Side-chain replacements in a minibinder against a dienelactone hydrolase domain-containing protein

The surface this binder covers is a patch of helices and loops on its target, a dienelactone hydrolase domain-containing protein, where aromatic and aliphatic side chains lie among charged ones. The binder is a helical miniprotein of 64 residues. All structures and outcomes here are computed, and none has been checked by experiment.

Target sequence: MATVIFFHSVYGLRSLEHEAVERVQAAGHKAFAPDLYDGLIARSIEEGFEFKDEIGWPTICERAEWALAGLPAATVLAGFSMGAAVAASLWPKREKTAGVLFLHGIAAIADNARKGLPLQLHLADPDPFEPEEDVATWRQATARSGTAAEIFRYPGGGHLYTDASLPDYDAKAADLTWKRVIGFLDAIDTRT

Starting binder sequence: LTAREREQVDLRERIRDLRAKVVSWRDKLARLTGGGPDVDDVTFPFRFMSRFLILLQAELAAVS

Computed backbone of the complex, before any changes:
Amino acid sequence: MATVIFFHSVYGLRSLEHEAVERVQAAGHKAFAPDLYDGLIARSIEEGFEFKDEIGWPTICERAEWALAGLPAATVLAGFSMGAAVAASLWPKREKTAGVLFLHGIAAIADNARKGLPLQLHLADPDPFEPEEDVATWRQATARSGTAAEIFRYPGGGHLYTDASLPDYDAKAADLTWKRVIGFLDAIDTRT
Amino acid sequence: LTAREREQVDLRERIRDLRAKVVSWRDKLARLTGGGPDVDDVTFPFRFMSRFLILLQAELAAVS
């Protein structure tokens, strides 16, 4: 059994994250999705960033750290877009993490990343928010760190193609993403 | 107004507001040197909002 924590996008904690938790638990793992926005739900990207600015990034990361404190040291860190940046901000303090999942966004590779640490990046193809040169730079960073990164690209949807409440949604891309995320957690479970 | 004209007005207002935010975050980032939590706080919003601005500008061009 692996444990994973999912950090939400600028939209807040919504059905996407709850359904992600349900899928992972149905596959025999533990999953958590903390509310970093204290119940605020954005109706647009602009409103989501307004909430982020009002709450403040230090408070968002503190809430994420509190949610993570009671979980196993090997807990997998996962995030959706902004949530990937949250995961990356906590990663240096979570030296024993069993892996990191980047959904809909790249974020920093920790300087103390363990060699061979499994990573997955899942992006729309194209993703209008993640230029190809930035993805290439991220790949080079994973190579320099010695992490075991997989990069998956999915046509058919927009930036948040896993979110059924948005026009971005693509059911085929979303289903394949979750199959691969569960396979990632299954592989971690056989090591732990 | 037509549906197209309402979309153009909406996009122009969103672009105006977003440009001001992008400039604000760019200026914050320029004052920060080195790595660390302060750089991370500013880097995500600057990157994301800069790309969003480009996307909205392209959408306005397509409906104009």

Each variant carries one replacement in the binder and is compared with the parent, meaning the best design up to that point.

1. Would you estimate that M49R, in the binder's second helix, improves, impairs or maintains binding? It is predicted to impair it severely. In the parent, M49 rests against target F49, whereas the arginine variant cannot be placed on the target with any certainty. A charged group is probably a poor substitute for a nonpolar one beside that ring.

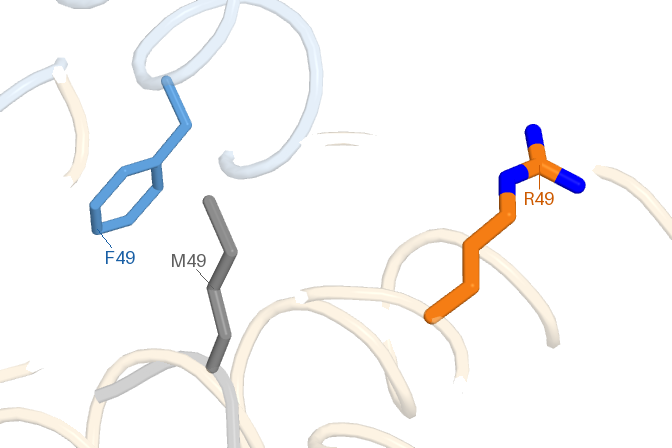
M49R beside target F49, with the variant laid onto the parent's pose, the old side chain in gray, the new one in orange and the target in blue. Dashes in these pictures mark polar contacts in a single prediction; the text goes by what most predictions agree on, which may be fewer bonds.

2. Does F48I, in the second helix, improve binding to the target? No, it makes predicted binding far worse. Binder F48 lies among target I45, F49, F129 and H159, and with isoleucine there is no reliable model of the complex. A shorter, branched side chain probably cannot span these residues as the ring does.

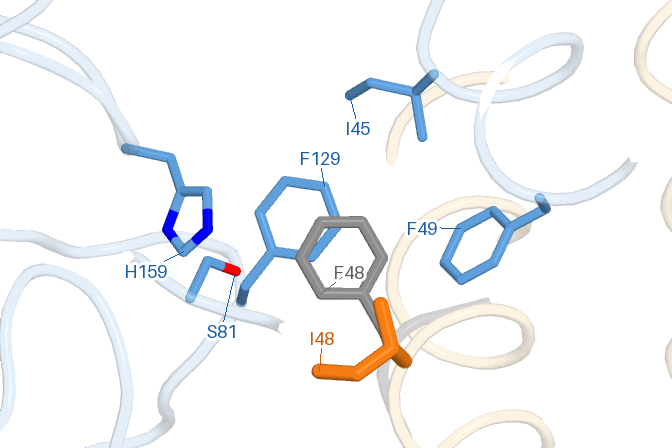
F48I with target I45, F49, F129 and H159.

3. Can you tell whether F44Y, in the second helix, improves or worsens binding? It worsens it in the prediction. Binder F44 touches target F49, S81, M82 and A85. Tyrosine keeps all but S81 and adds a hydrogen bond to the backbone of M82. Elsewhere, binder R47 leaves target I106, binder R51 gains a hydrogen bond to the backbone of target F129, and binder L55 reaches target P128. The new bonds may not repay the cost of fitting a hydroxyl into a largely nonpolar space.

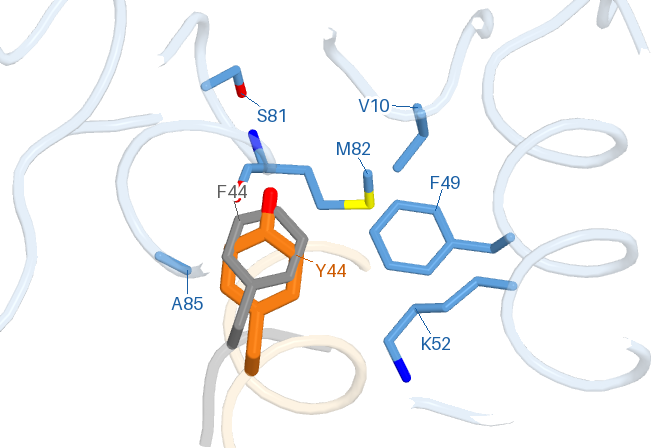
F44Y with target F49, S81, M82 and A85.

4. How does the D41F variant, altered in the second helix, stack up against the parent? The two are roughly level in predicted binding, so the parent stays. Binder D41 forms a salt bridge with target K52 and leans on target W57, while phenylalanine keeps only the W57 contact. Added nonpolar surface may offset the lost charge pair, or that pair may simply matter little.

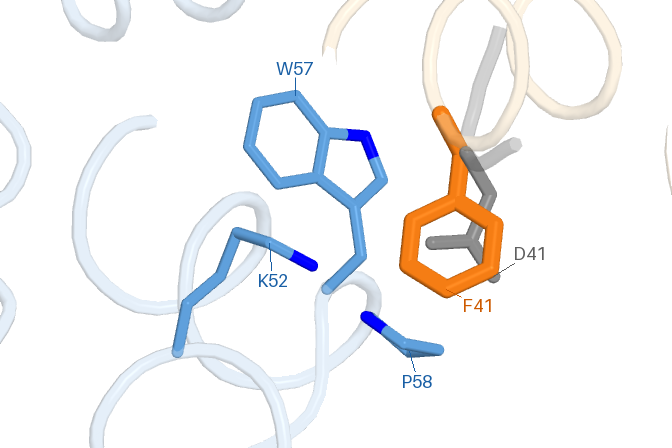
D41F with target K52, W57 and P58.

5. Would you expect K21R, in the first helix, to improve, impair or maintain binding? It is predicted to maintain it, and is not carried forward. Lysine pairs with target E50, whereas arginine pairs with target D53 and touches target F49. Binder L55 also meets target P128. Trading one salt bridge for another appears to be an even exchange.

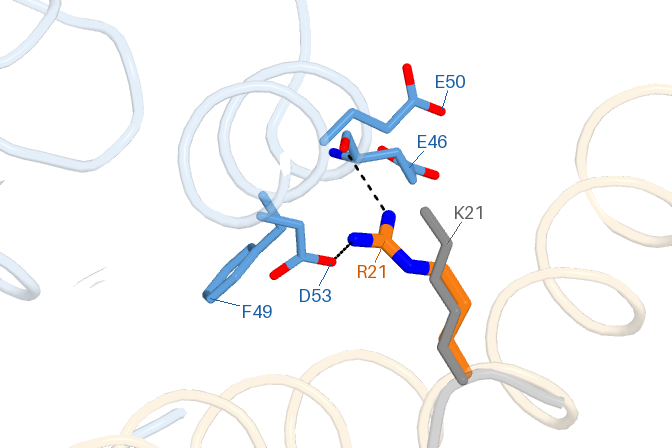
K21R with target F49, E50 and D53.

6. Does F44M improve binding to the target? No, modelled binding is worse. Methionine gives up the ring's contacts with target F49, S81, M82 and A85 and lies against target K52 and W57 instead. Binder R47 loses target I106 and binder F48 loses target I45, although binder L55 gains target P128. The flexible chain seems to leave vacant the space that phenylalanine fills.

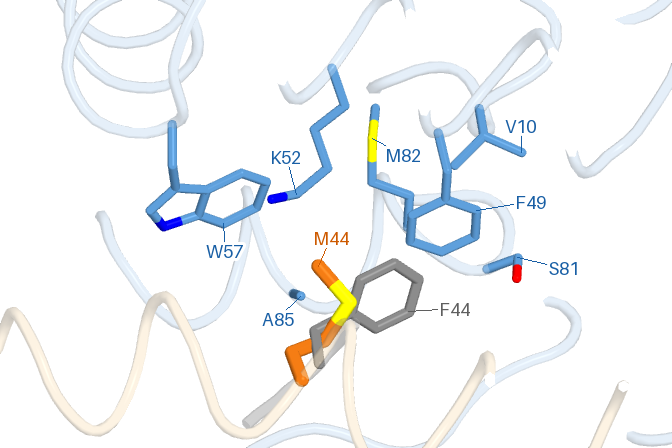
F44M with target F49, K52, W57, S81, M82 and A85.

7. Can you tell whether M49L improves or worsens binding? It improves predicted binding greatly, and this variant becomes the parent. Leucine sits against target F49 just as methionine does, and binder L55 picks up target P128. That extra contact also appears in variants that fare no better, so the contacts alone do not explain the gain. Leucine may offer a better-fitting, less flexible nonpolar surface, and it is well suited to a helix.

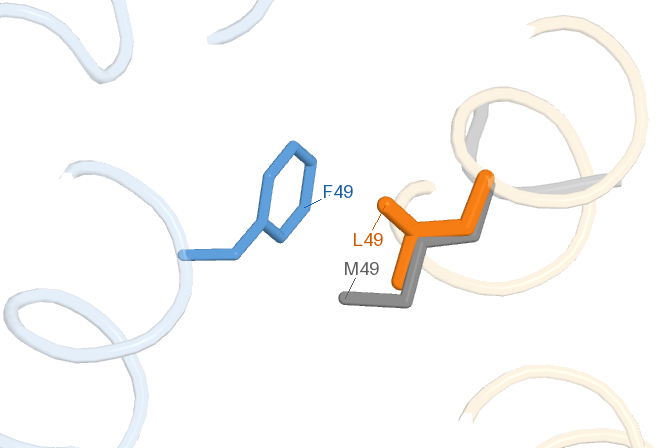
M49L beside target F49.

8. How does the R47E variant, altered in the second helix, compare with the parent? It falls far behind in predicted binding. Arginine touches target I106 and forms salt bridges with target E130 and D134, but glutamate finds no lasting partner and is probably repelled by those acids. Binder F44 also loses target S81 and A85. New contacts, from binder K21 to target E50 and from binder W25 and K28 to target D53, do not compensate.

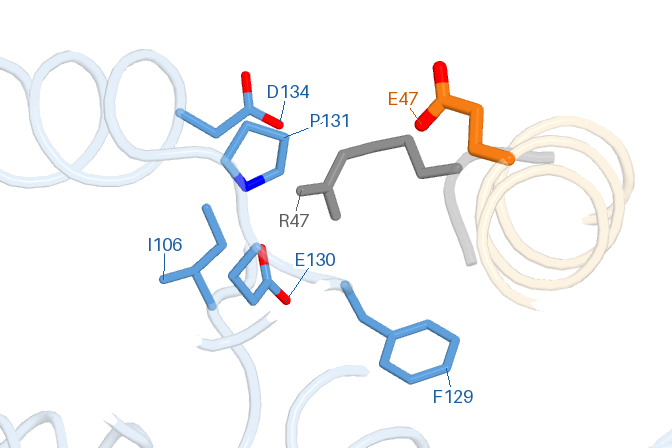
R47E with target I106, E130 and D134.

9. Is D41W likely to improve, impair or maintain binding? It is computed to maintain it, so the parent is unchanged. In this parent, D41 touches only target W57. Tryptophan keeps that contact and extends to target C61. As with phenylalanine, there seems to be room for a large ring here but little reward for it.

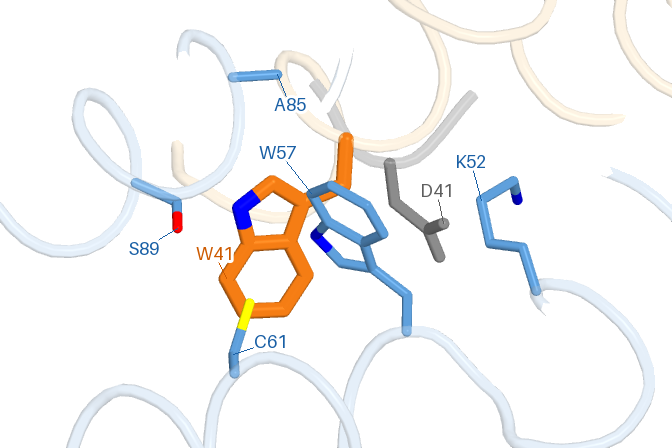
D41W with target W57 and C61.

10. Does F48L improve binding to the target? No, it is predicted to make binding much worse. The parent's ring contacts target I45, F49, F129 and H159, while the leucine variant has no trustworthy bound arrangement. Together with the isoleucine result, this suggests that nonpolar character is insufficient and that the site favors the reach and flat face of an aromatic ring.

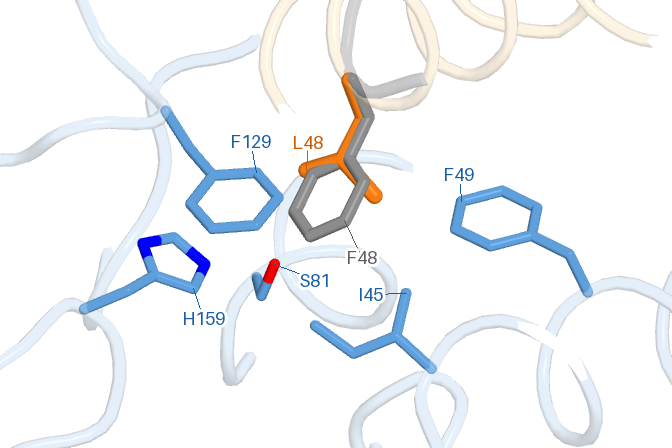
F48L with target I45, F49, F129 and H159.

11. Can you say whether F52A, in the second helix, improves or worsens binding? It worsens predicted binding sharply. Binder F52 covers target I45, E46 and F129, and with alanine the binder's placement becomes uncertain. A lone methyl group presumably cannot bridge the target helix and loop that carry these residues.

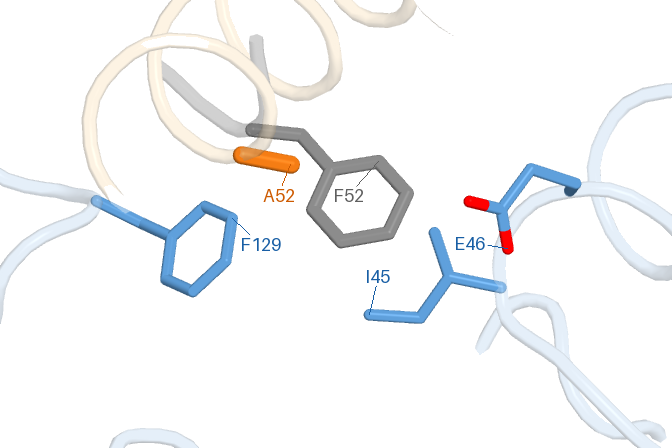
F52A with target I45, E46 and F129.

12. How does the F44V variant measure up to the parent? It is far behind in modelled binding. In this parent, F44 meets target F49, K52, S81, M82 and A85, but valine yields no dependable complex. It is probably too short to fill the space, and its branching near the backbone is also unfavorable in a helix.

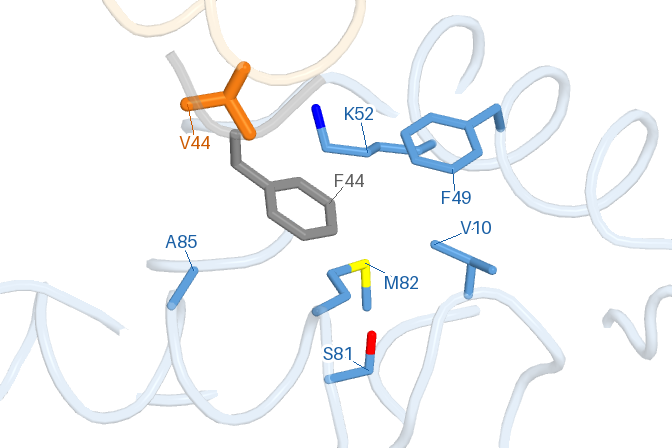
F44V with target F49, K52, S81, M82 and A85.

13. Would you estimate that D40I, in the second helix, improves, impairs or maintains binding? It is predicted to improve it, and this variant becomes the parent. Aspartate only grazes target A108, whereas isoleucine settles against target W57, A85, A88 and S89. Binder F44 loses target S81 along the way. The likely benefit is that a nonpolar side chain now covers a mostly nonpolar patch that the carboxylate leaves unused.

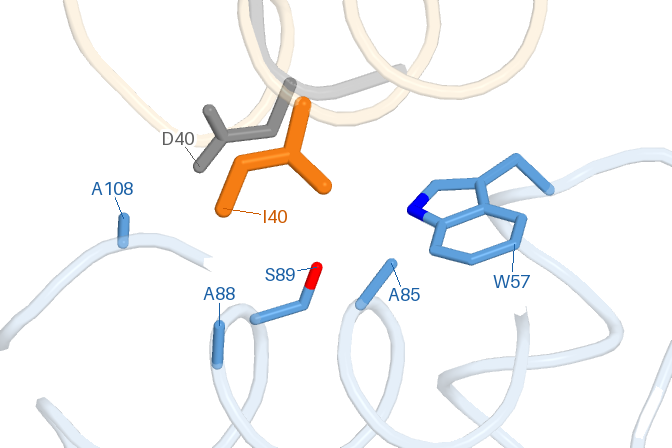
D40I with target W57, A85, A88, S89 and A108.

14. Does R14E, in the first helix, improve binding to the target? No, computed binding is far worse. Binder R14 forms a salt bridge with target E46, and once its charge is reversed no convincing bound structure emerges. The replacement would put two acids close together, plausibly turning attraction into repulsion.

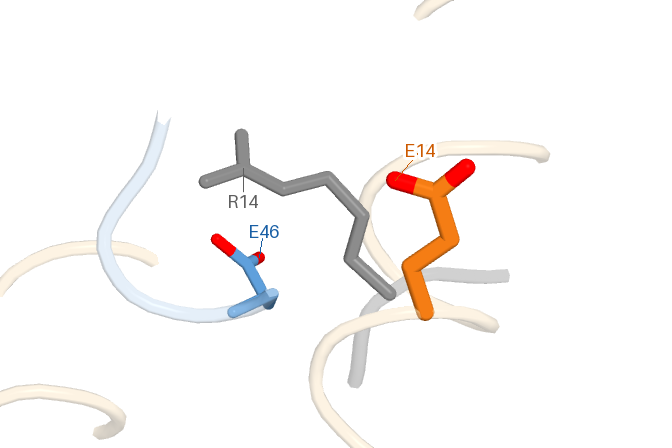
R14E beside target E46, with the variant laid onto the parent's pose.

15. Can you tell whether F52M improves or worsens binding? It worsens it greatly in the prediction. The parent's ring lies against target I45, E46 and F129, while the methionine variant cannot be positioned reliably. Since both alanine and this larger, flexible side chain fall short, the ring's breadth and rigidity probably matter.

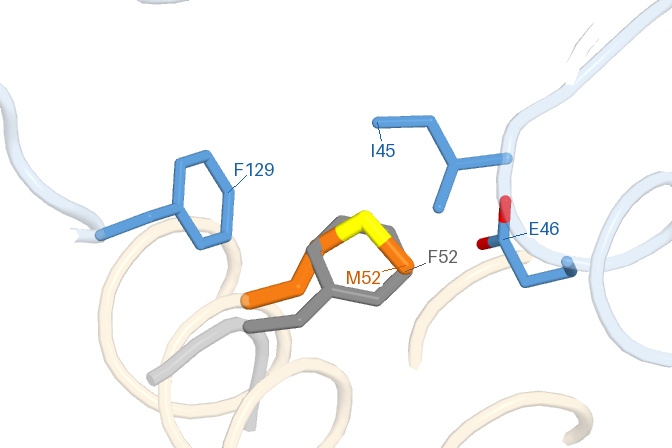
F52M with target I45, E46 and F129.

16. How does the D41M variant stack up against the parent? It is roughly level in predicted binding and is not kept. Aspartate touches target W57 alone, whereas methionine contacts target W57, C61, A85 and S89 and makes a backbone hydrogen bond with W57. Binder I40 also gains target A108, and binder F44 regains target S81. These added contacts do not explain the unchanged outcome, a reminder that touching more of the target need not make a better design.

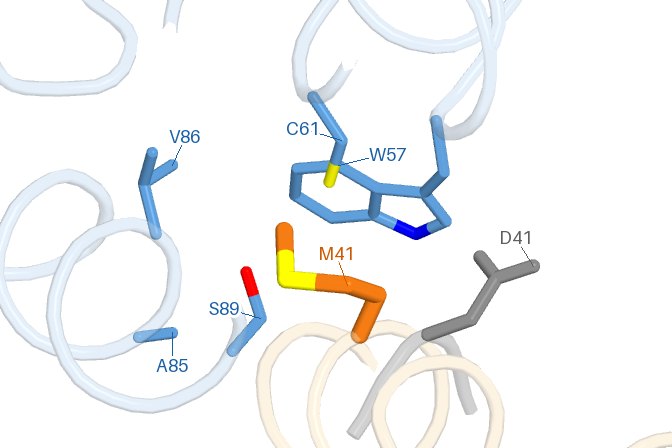
D41M with target W57, C61, A85 and S89.

17. Would you expect R51W, in the second helix, to improve, impair or maintain binding? It is predicted to impair it severely. Binder R51 donates a hydrogen bond to the backbone of target P128 and lies along target F129 and P131. With tryptophan, the bound arrangement is uncertain. A bulky, rigid ring probably cannot follow this loop and reach its backbone as the slender arginine does.

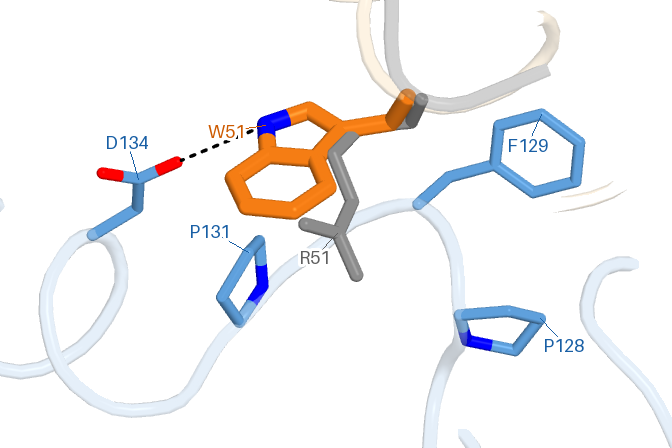
R51W with target P128, F129 and P131.

The best design in the series carries M49L and D40I. Its predicted binding is far better than that of the starting design, and its interface is modelled with confidence.

Final binder sequence: LTAREREQVDLRERIRDLRAKVVSWRDKLARLTGGGPDVIDVTFPFRFLSRFLILLQAELAAVS

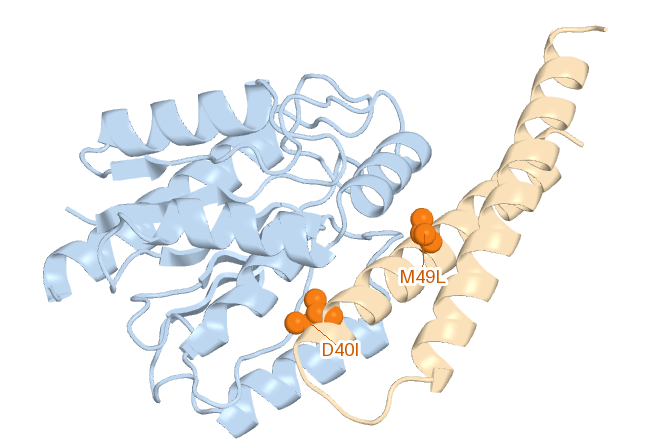
The final complex, with the target in pale blue, the binder in pale orange and the side chains that differ from the start, I40 and L49, as orange spheres.

Against this target, the predictions favor a binder helix with a nonpolar face built on F44, F48 and F52. Binder F44 fits among target V10, F49, M82 and A85, while binder F48 and F52 both span target I45 and F129. Phenylalanine outranks every alternative tried at these positions. Beside them, the predictions prefer leucine at binder position 49, against target F49, and isoleucine at position 40, against target W57, A85, A88 and S89. Binder P45 and L55 complete this face, though neither is varied.

Around that core, the predictions favor arginine at three binder positions: R14 opposite target E46, R47 opposite target E130 and D134, and R51 along the target loop at P128. Binder position 41 accepts large nonpolar side chains, and position 21 accepts arginine for lysine, with no clear gain at either. The changes to avoid, as modelled, are reversing the charge at binder position 14 or 47, placing arginine at 49 or tryptophan at 51, adding a hydroxyl at 44, and exchanging any of the three core rings for a smaller or more flexible side chain.